# Reading a minibinder interface, one side chain at a time

Our target is the transposase InsH N-terminal domain-containing protein from Clostridium.

Target sequence: MIISSNIKSENDHYKIFEAVKIAFAKLNSDIKSTKGRPRKYSDEQIVACILYGVKSSIFSLRELEYRIKQDYVFQSIIQLNQVPDYSTFSLRTKILEKHIYYGIYAMLVELINPETRLCAIDGTVL

Starting minibinder: MSAVELQELAKQFQNGKPDESSKKELKKEVKELIKDYPKFNPSERFIIIGSVLMIMAALIKAKQ

A model of the two together, with the target as the first chain:
Amino acid sequence: MIISSNIKSENDHYKIFEAVKIAFAKLNSDIKSTKGRPRKYSDEQIVACILYGVKSSIFSLRELEYRIKQDYVFQSIIQLNQVPDYSTFSLRTKILEKHIYYGIYAMLVELINPETRLCAIDGTVL
Amino acid sequence: MSAVELQELAKQFQNGKPDESSKKELKKEVKELIKDYPKFNPSERFIIIGSVLMIMAALIKAKQ
């Protein structure tokens, strides 16, 4: 009985991991390599945590932190030695949105309708 | 469409093949959400970004 619950949970985690690999590969192809200090959490790990929240129907960053801290299988799958706190998620989402906003939106629009190339997203981002 | 509604749509895309009507409506709603993005709080923003990424991954997988 207990074993079947764990198998379903692991299958959901691997679906998240697959989605992360696909999305991050596209994200990297649109972003030039950046110079900078090593980050404690890779962009791939942050994206994995964000997608974990979407899949798990989590509605706040504080709950996201709490739920991931309780999910040791997920932490192991994405090689997460320490779970980011909610403020780290907020900061990294803000950083990622700049790269995602221009690259990911354009790709999403193109995937849905190739003839609707690059729509004006907003000339004034803030 | 709200961030929570987009999250539910993203889960549907991950679990199945969307029809053309759903793709057309998705394009319209995502454009509006991105236009209004500065008005959302950090929790809503993470939901929107994650949902868009999940949908994108599902669409890419469907083309393979």

Every structure and every effect on binding here is a computed prediction, and none comes from a laboratory measurement.

## 1. K to L at position 61

Against the target, K to L at position 61 makes for a far worse predicted binder. K61, on the binder's third helix, forms a salt bridge with target E18. Leucine rests against target I22 instead, and binder S43 also loses its hydrogen bond to the backbone of target L61. A nonpolar contact seems a poor exchange for the charge pair, so the starting design remains the current lead.

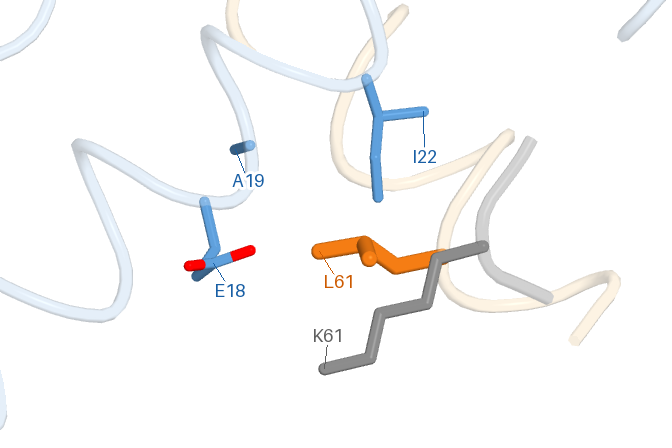
K to L at binder position 61, with the old side chain in gray, the new one in orange, and target E18, A19 and I22 in blue. In every panel, a dashed line is a polar contact in that particular model; the text goes by what most predictions agree on, which may be fewer bonds.

## 2. Q to N at position 7

Taken on its own, Q to N at position 7 appears to strongly disfavor predicted binding. In the binder's first helix, Q7 lies against target V54 and F59 and hydrogen bonds to the backbone of target I58. Asparagine keeps that packing but bonds to the V54 backbone instead. Its amide has one carbon less reach, which may shift how the binder sits. We keep glutamine.

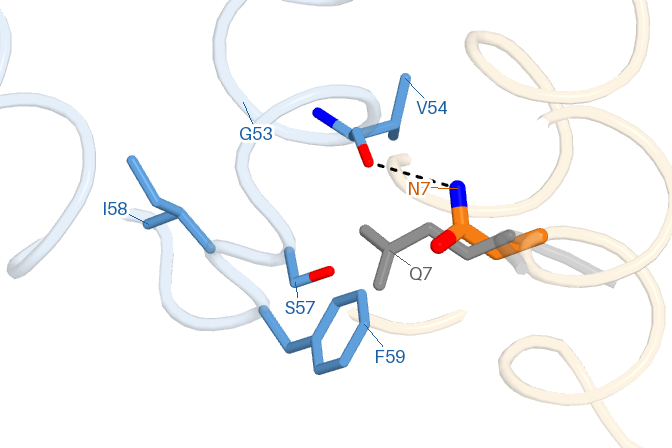
Q to N at binder position 7, with target V54, I58 and F59.

## 3. Q to F at position 14

If we substitute Q to F at position 14, the current lead is predicted to be outperformed. The glutamine, on the first helix, only grazes target K15 and K55. Phenylalanine settles against both and against target I16, while its backbone hydrogen bonds to K15.

Why would a ring suit lysines? Remember that their charge sits at the end of a long hydrocarbon stem. Those stems and I16 probably offer a nonpolar patch for the ring to cover. This mutant becomes the current lead.

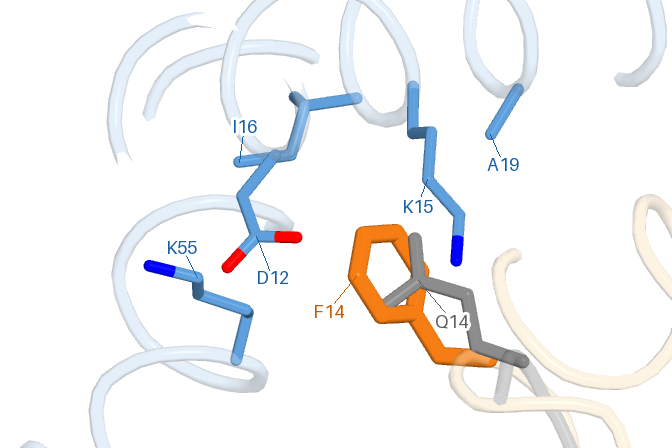
Q to F at binder position 14, with target K15, I16 and K55.

## 4. V to L at position 30

What V to L at position 30 does, basically, is reduce predicted binding. From the second helix, valine touches target I104 and L108, and leucine adds target M107. But binder L26 loses M107, and binder Q7 lets go of target F59 and the I58 backbone. The extra bulk may gain contact locally by disturbing the fit elsewhere. Valine stays.

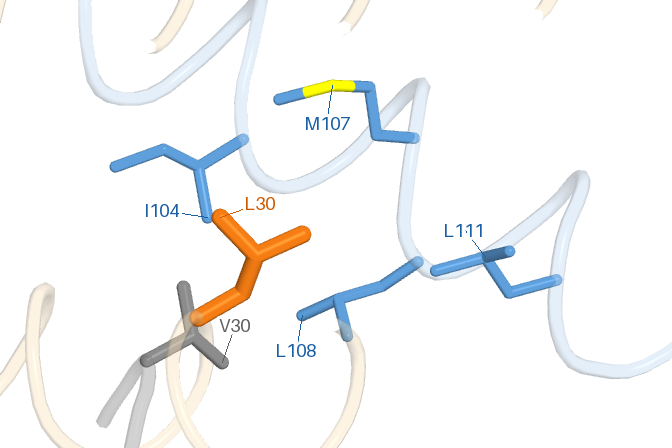
V to L at binder position 30, with target I104, M107 and L108.

## 5. P to L at position 42

Against the target, P to L at position 42 gives us a better predicted binder. Proline, near the start of the third helix, hardly reaches target L61 and S90. Leucine nestles against both, along with target T93 and K94. Filling that space plausibly outweighs the losses nearby, including the hydrogen bond from binder S43 to the target's L61 backbone. The current lead now carries F14 and L42.

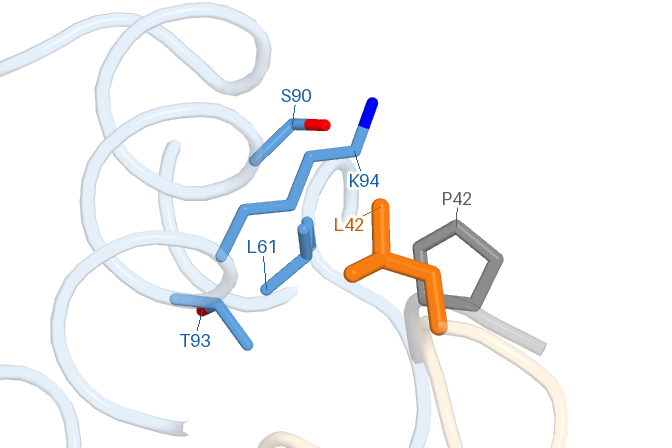
P to L at binder position 42, with target L61, S90, T93 and K94.

## 6. Y to K at position 37

By itself, Y to K at position 37 looks highly unfavorable for computed binding. This second-helix tyrosine hydrogen bonds to target E97 and lies against both E97 and I100. You might expect lysine to pair with the glutamate, but the mutant cannot be placed reliably on the target, so we have no new contacts to read. Presumably a positive charge cannot replace a ring tipped with a hydroxyl. We keep tyrosine.

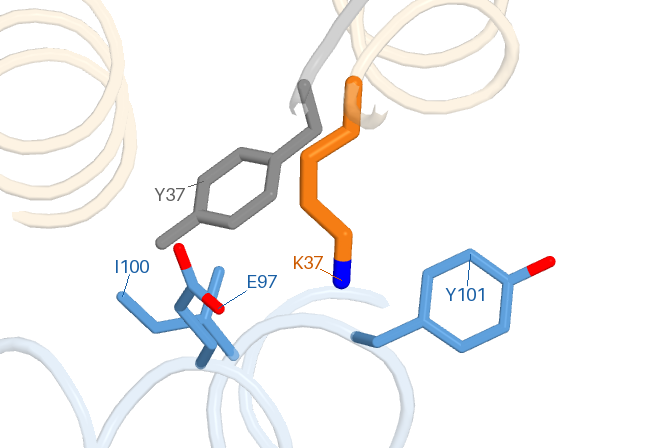
Y to K at binder position 37, with target E97, I100 and Y101.

## 7. A to F at position 57

If A to F at position 57 goes ahead, the current lead is expected to remain the better binder by far. Alanine, on the third helix, fits against target A19 and I22. Phenylalanine keeps A19, leaves I22 and reaches target V20, A23, V47 and L51. Meanwhile, binder F13 loses target L111, and binder L42 loses target K94. The ring may be too large to fit without displacing its own helix, so alanine stays.

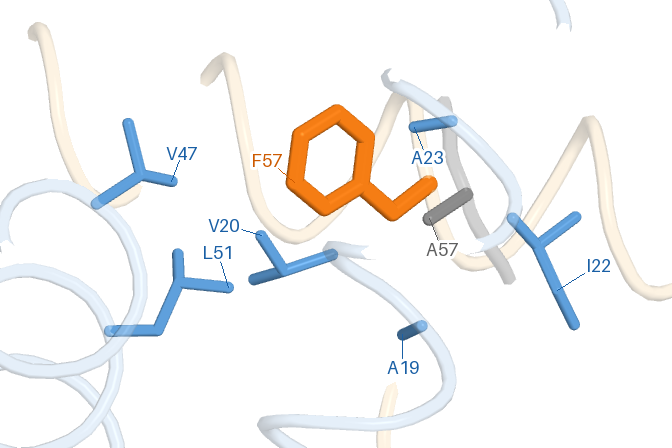
A to F at binder position 57, with target A19, V20, I22, A23, V47 and L51.

## 8. S to N at position 51

What S to N at position 51 does is sharply reduce modelled binding. Serine, in the third helix, just brushes target V54, whereas asparagine presses against it. Elsewhere, binder V4 parts from target F59, and binder I34 from target Y101. One reading is that a larger polar group is awkward against a valine side chain, which offers it no hydrogen bond. We retain serine.

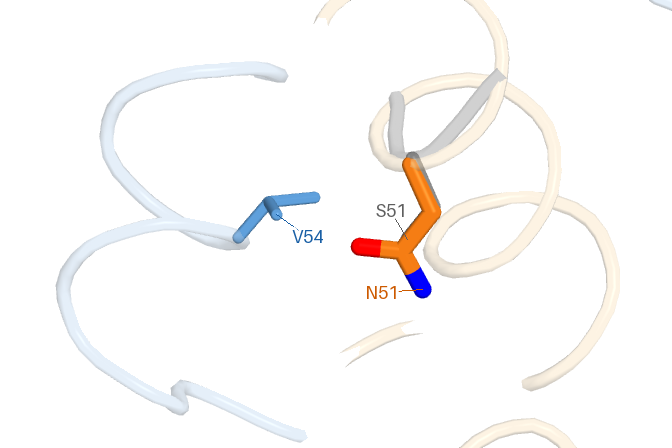
S to N at binder position 51, with target V54.

## 9. I to M at position 34

Against this target, I to M at position 34 makes for a worse predicted binder. Isoleucine, on the second helix, spans target Y101 and I104. Methionine holds only I104, and nearby binder Y37 loses target I100. Both side chains are hydrophobic, so the difference is probably shape, with the branched one fitting more snugly than the flexible one. Isoleucine stays.

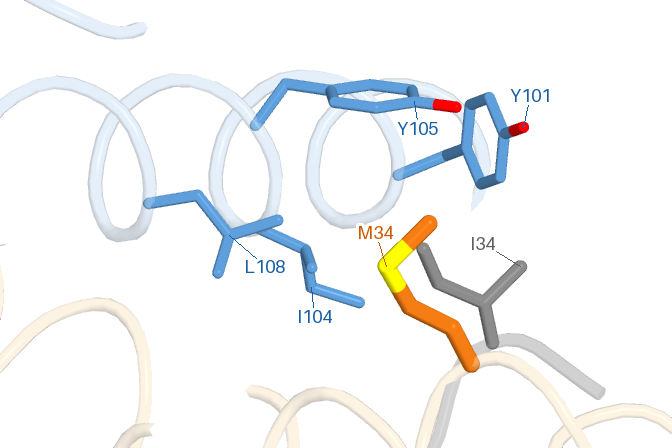
I to M at binder position 34, with target Y101 and I104.

## 10. Y to E at position 37

Taken alone, Y to E at position 37 appears to weigh heavily against predicted binding. No trustworthy arrangement of the complex emerges. We can only infer that giving up tyrosine's hydrogen bond and packing around target E97 and I100 is costly, and that a negative charge near E97 could add repulsion. The current lead stands.

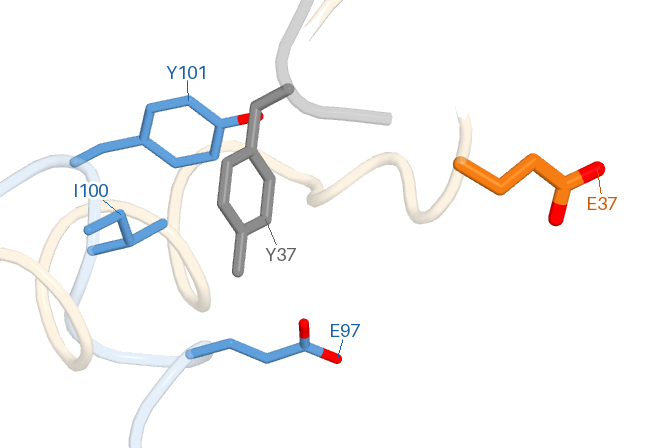
Y to E at binder position 37, with the mutant overlaid on the earlier design's pose beside target E97, I100 and Y101.

## 11. Y to N at position 37

If we make the substitution Y to N at position 37, the current lead is predicted to stay far ahead. Again, the mutant's placement is too uncertain to interpret. Asparagine can hydrogen bond, but it likely lacks the reach and surface to span target E97 and I100. Positive, negative and neutral replacements all fare badly, which points to the loss of tyrosine itself, so we keep it.

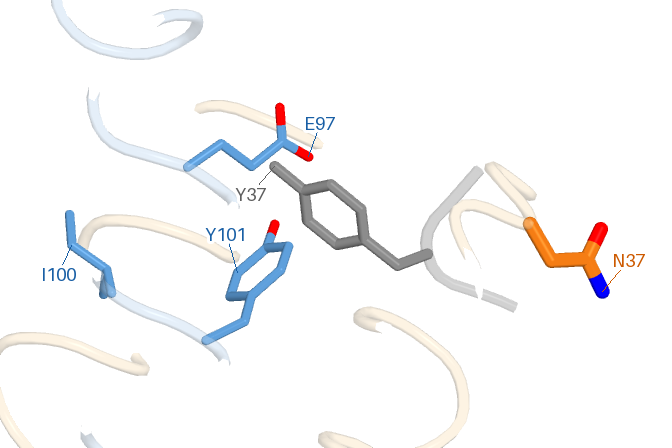
Y to N at binder position 37, with target E97, I100 and Y101.

## 12. Q to N at position 7

What Q to N at position 7 does, now alongside F14 and L42, is greatly reduce predicted binding. Glutamine here leans on target V54 and F59. Asparagine keeps F59 but trades the V54 packing for a hydrogen bond to that residue's backbone.

Notice that the current lead already lacks the bond to target I58, so losing it cannot explain both asparagine results. Shorter reach is the likelier common cause. Glutamine stays.

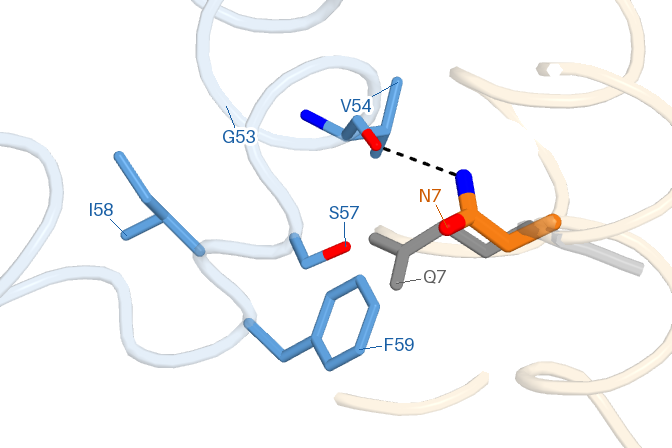
Q to N at binder position 7, with target V54, I58 and F59.

## 13. K to A at position 61

Against the target, K to A at position 61 yields a much weaker predicted binder. Lysine's packing and salt bridge with target E18 disappear, and alanine scarcely meets target I22. Leucine and alanine differ in size, yet both remove the charge and both fall far behind, which suggests that the salt bridge is what matters. We keep lysine.

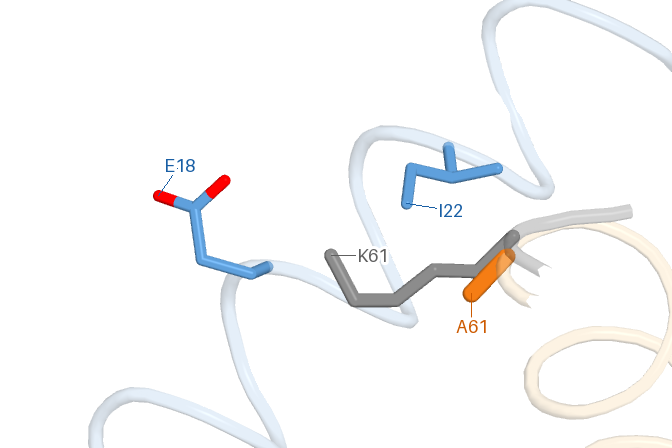
K to A at binder position 61, with target E18 and I22.

## 14. V to P at position 4

On its own, V to P at position 4 appears roughly neutral for computed binding. Either residue sits against target F59. Proline often disrupts helices, but here we are in the opening turn of the first helix, where it is usually easier to accommodate. With no clear gain, the current lead keeps valine.

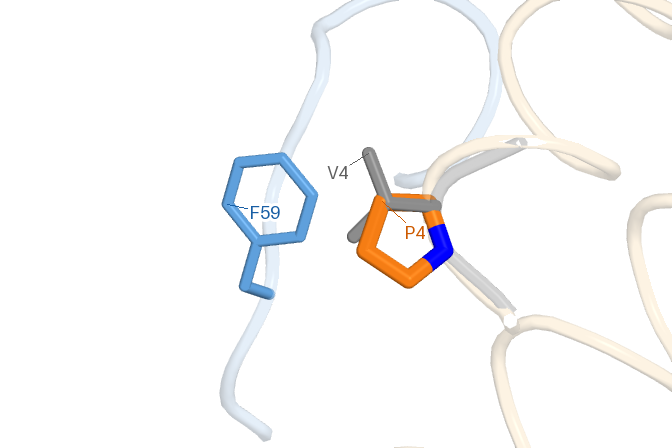
V to P at binder position 4, with target F59.

## 15. A to Q at position 10

If A to Q at position 10 goes ahead, the current lead is expected to be much the better binder. Both residues merely skim target V54 from the first helix, so the local contacts don't explain the result. One turn along, however, binder F14 loses target I16 and its backbone hydrogen bond to target K15. Perhaps the longer side chain nudges the helix. Alanine stays.

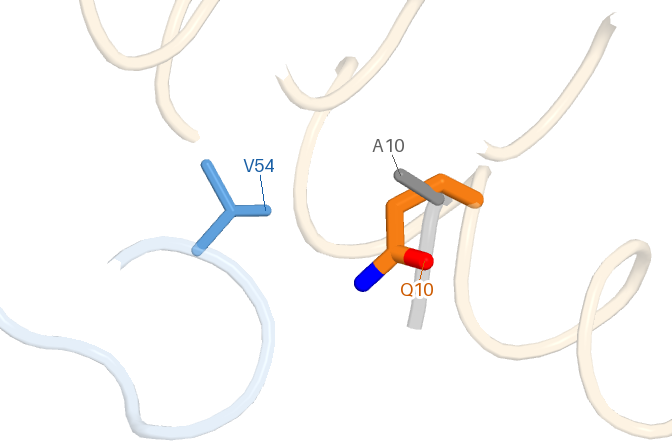
A to Q at binder position 10, with target V54.

## 16. I to L at position 60

What I to L at position 60 does, basically, is leave predicted binding about where it was. From the third helix, both side chains contact target I22, K26 and E110. This site seems content with either branching pattern at the same size. We carry isoleucine forward.

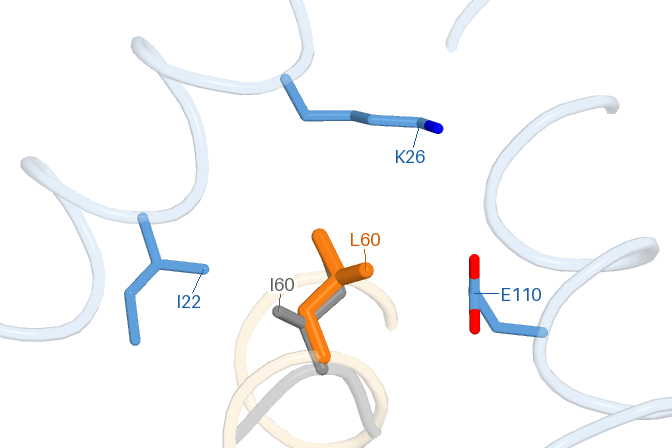
I to L at binder position 60, with target I22, K26 and E110.

## 17. K to I at position 63

Against the target, K to I at position 63 makes for a far poorer predicted binder. At the end of the third helix, lysine forms a salt bridge with target E110, hydrogen bonds to the backbone of target N113 and touches target P114. Isoleucine manages only a glancing contact with E110. Its side chain can supply neither polar interaction, which probably explains the drop. Lysine stays.

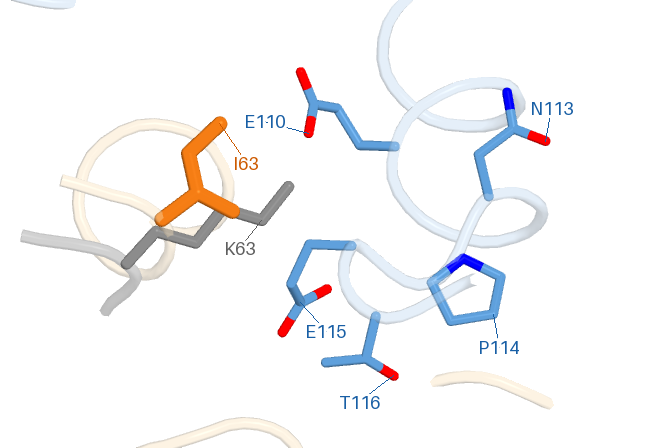
K to I at binder position 63, with target E110, N113 and P114.

## What this target wants from a binder

Our best design overall combines Q to F at position 14 with P to L at position 42. It is predicted to bind far better than the starting design, and its interface is modelled with confidence.

Final sequence: MSAVELQELAKQFFNGKPDESSKKELKKEVKELIKDYPKFNLSERFIIIGSVLMIMAALIKAKQ

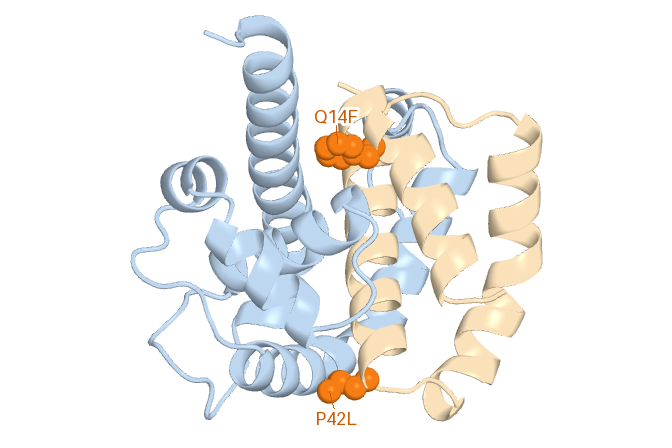
The whole final complex, with the target in pale blue, the binder in pale orange, and the substituted binder side chains F14 and L42 as orange spheres.

So what should you take away? The predictions favor sizeable hydrophobic side chains where there appears to be room: binder F14 against target K15, I16 and K55, and binder L42 against target L61, S90, T93 and K94. They also favor tyrosine at position 37, facing target E97 and I100, and lysines at 61 and 63, paired with target E18 and E110.

Between those anchors, the predictions prefer a close fit: glutamine's reach at binder position 7, valine at 30, isoleucine at 34, and small residues at 10, 51 and 57. Proline at 4 and leucine at 60 look tolerable. Binder F46, V52, M54 and M56 supply much of the modelled central packing, although no mutant tests them.

The predictions argue against removing the tyrosine or those lysines, shortening Q7, or enlarging the small residues. And when a substitution gains contact locally, look across the whole interface to see what it gives up.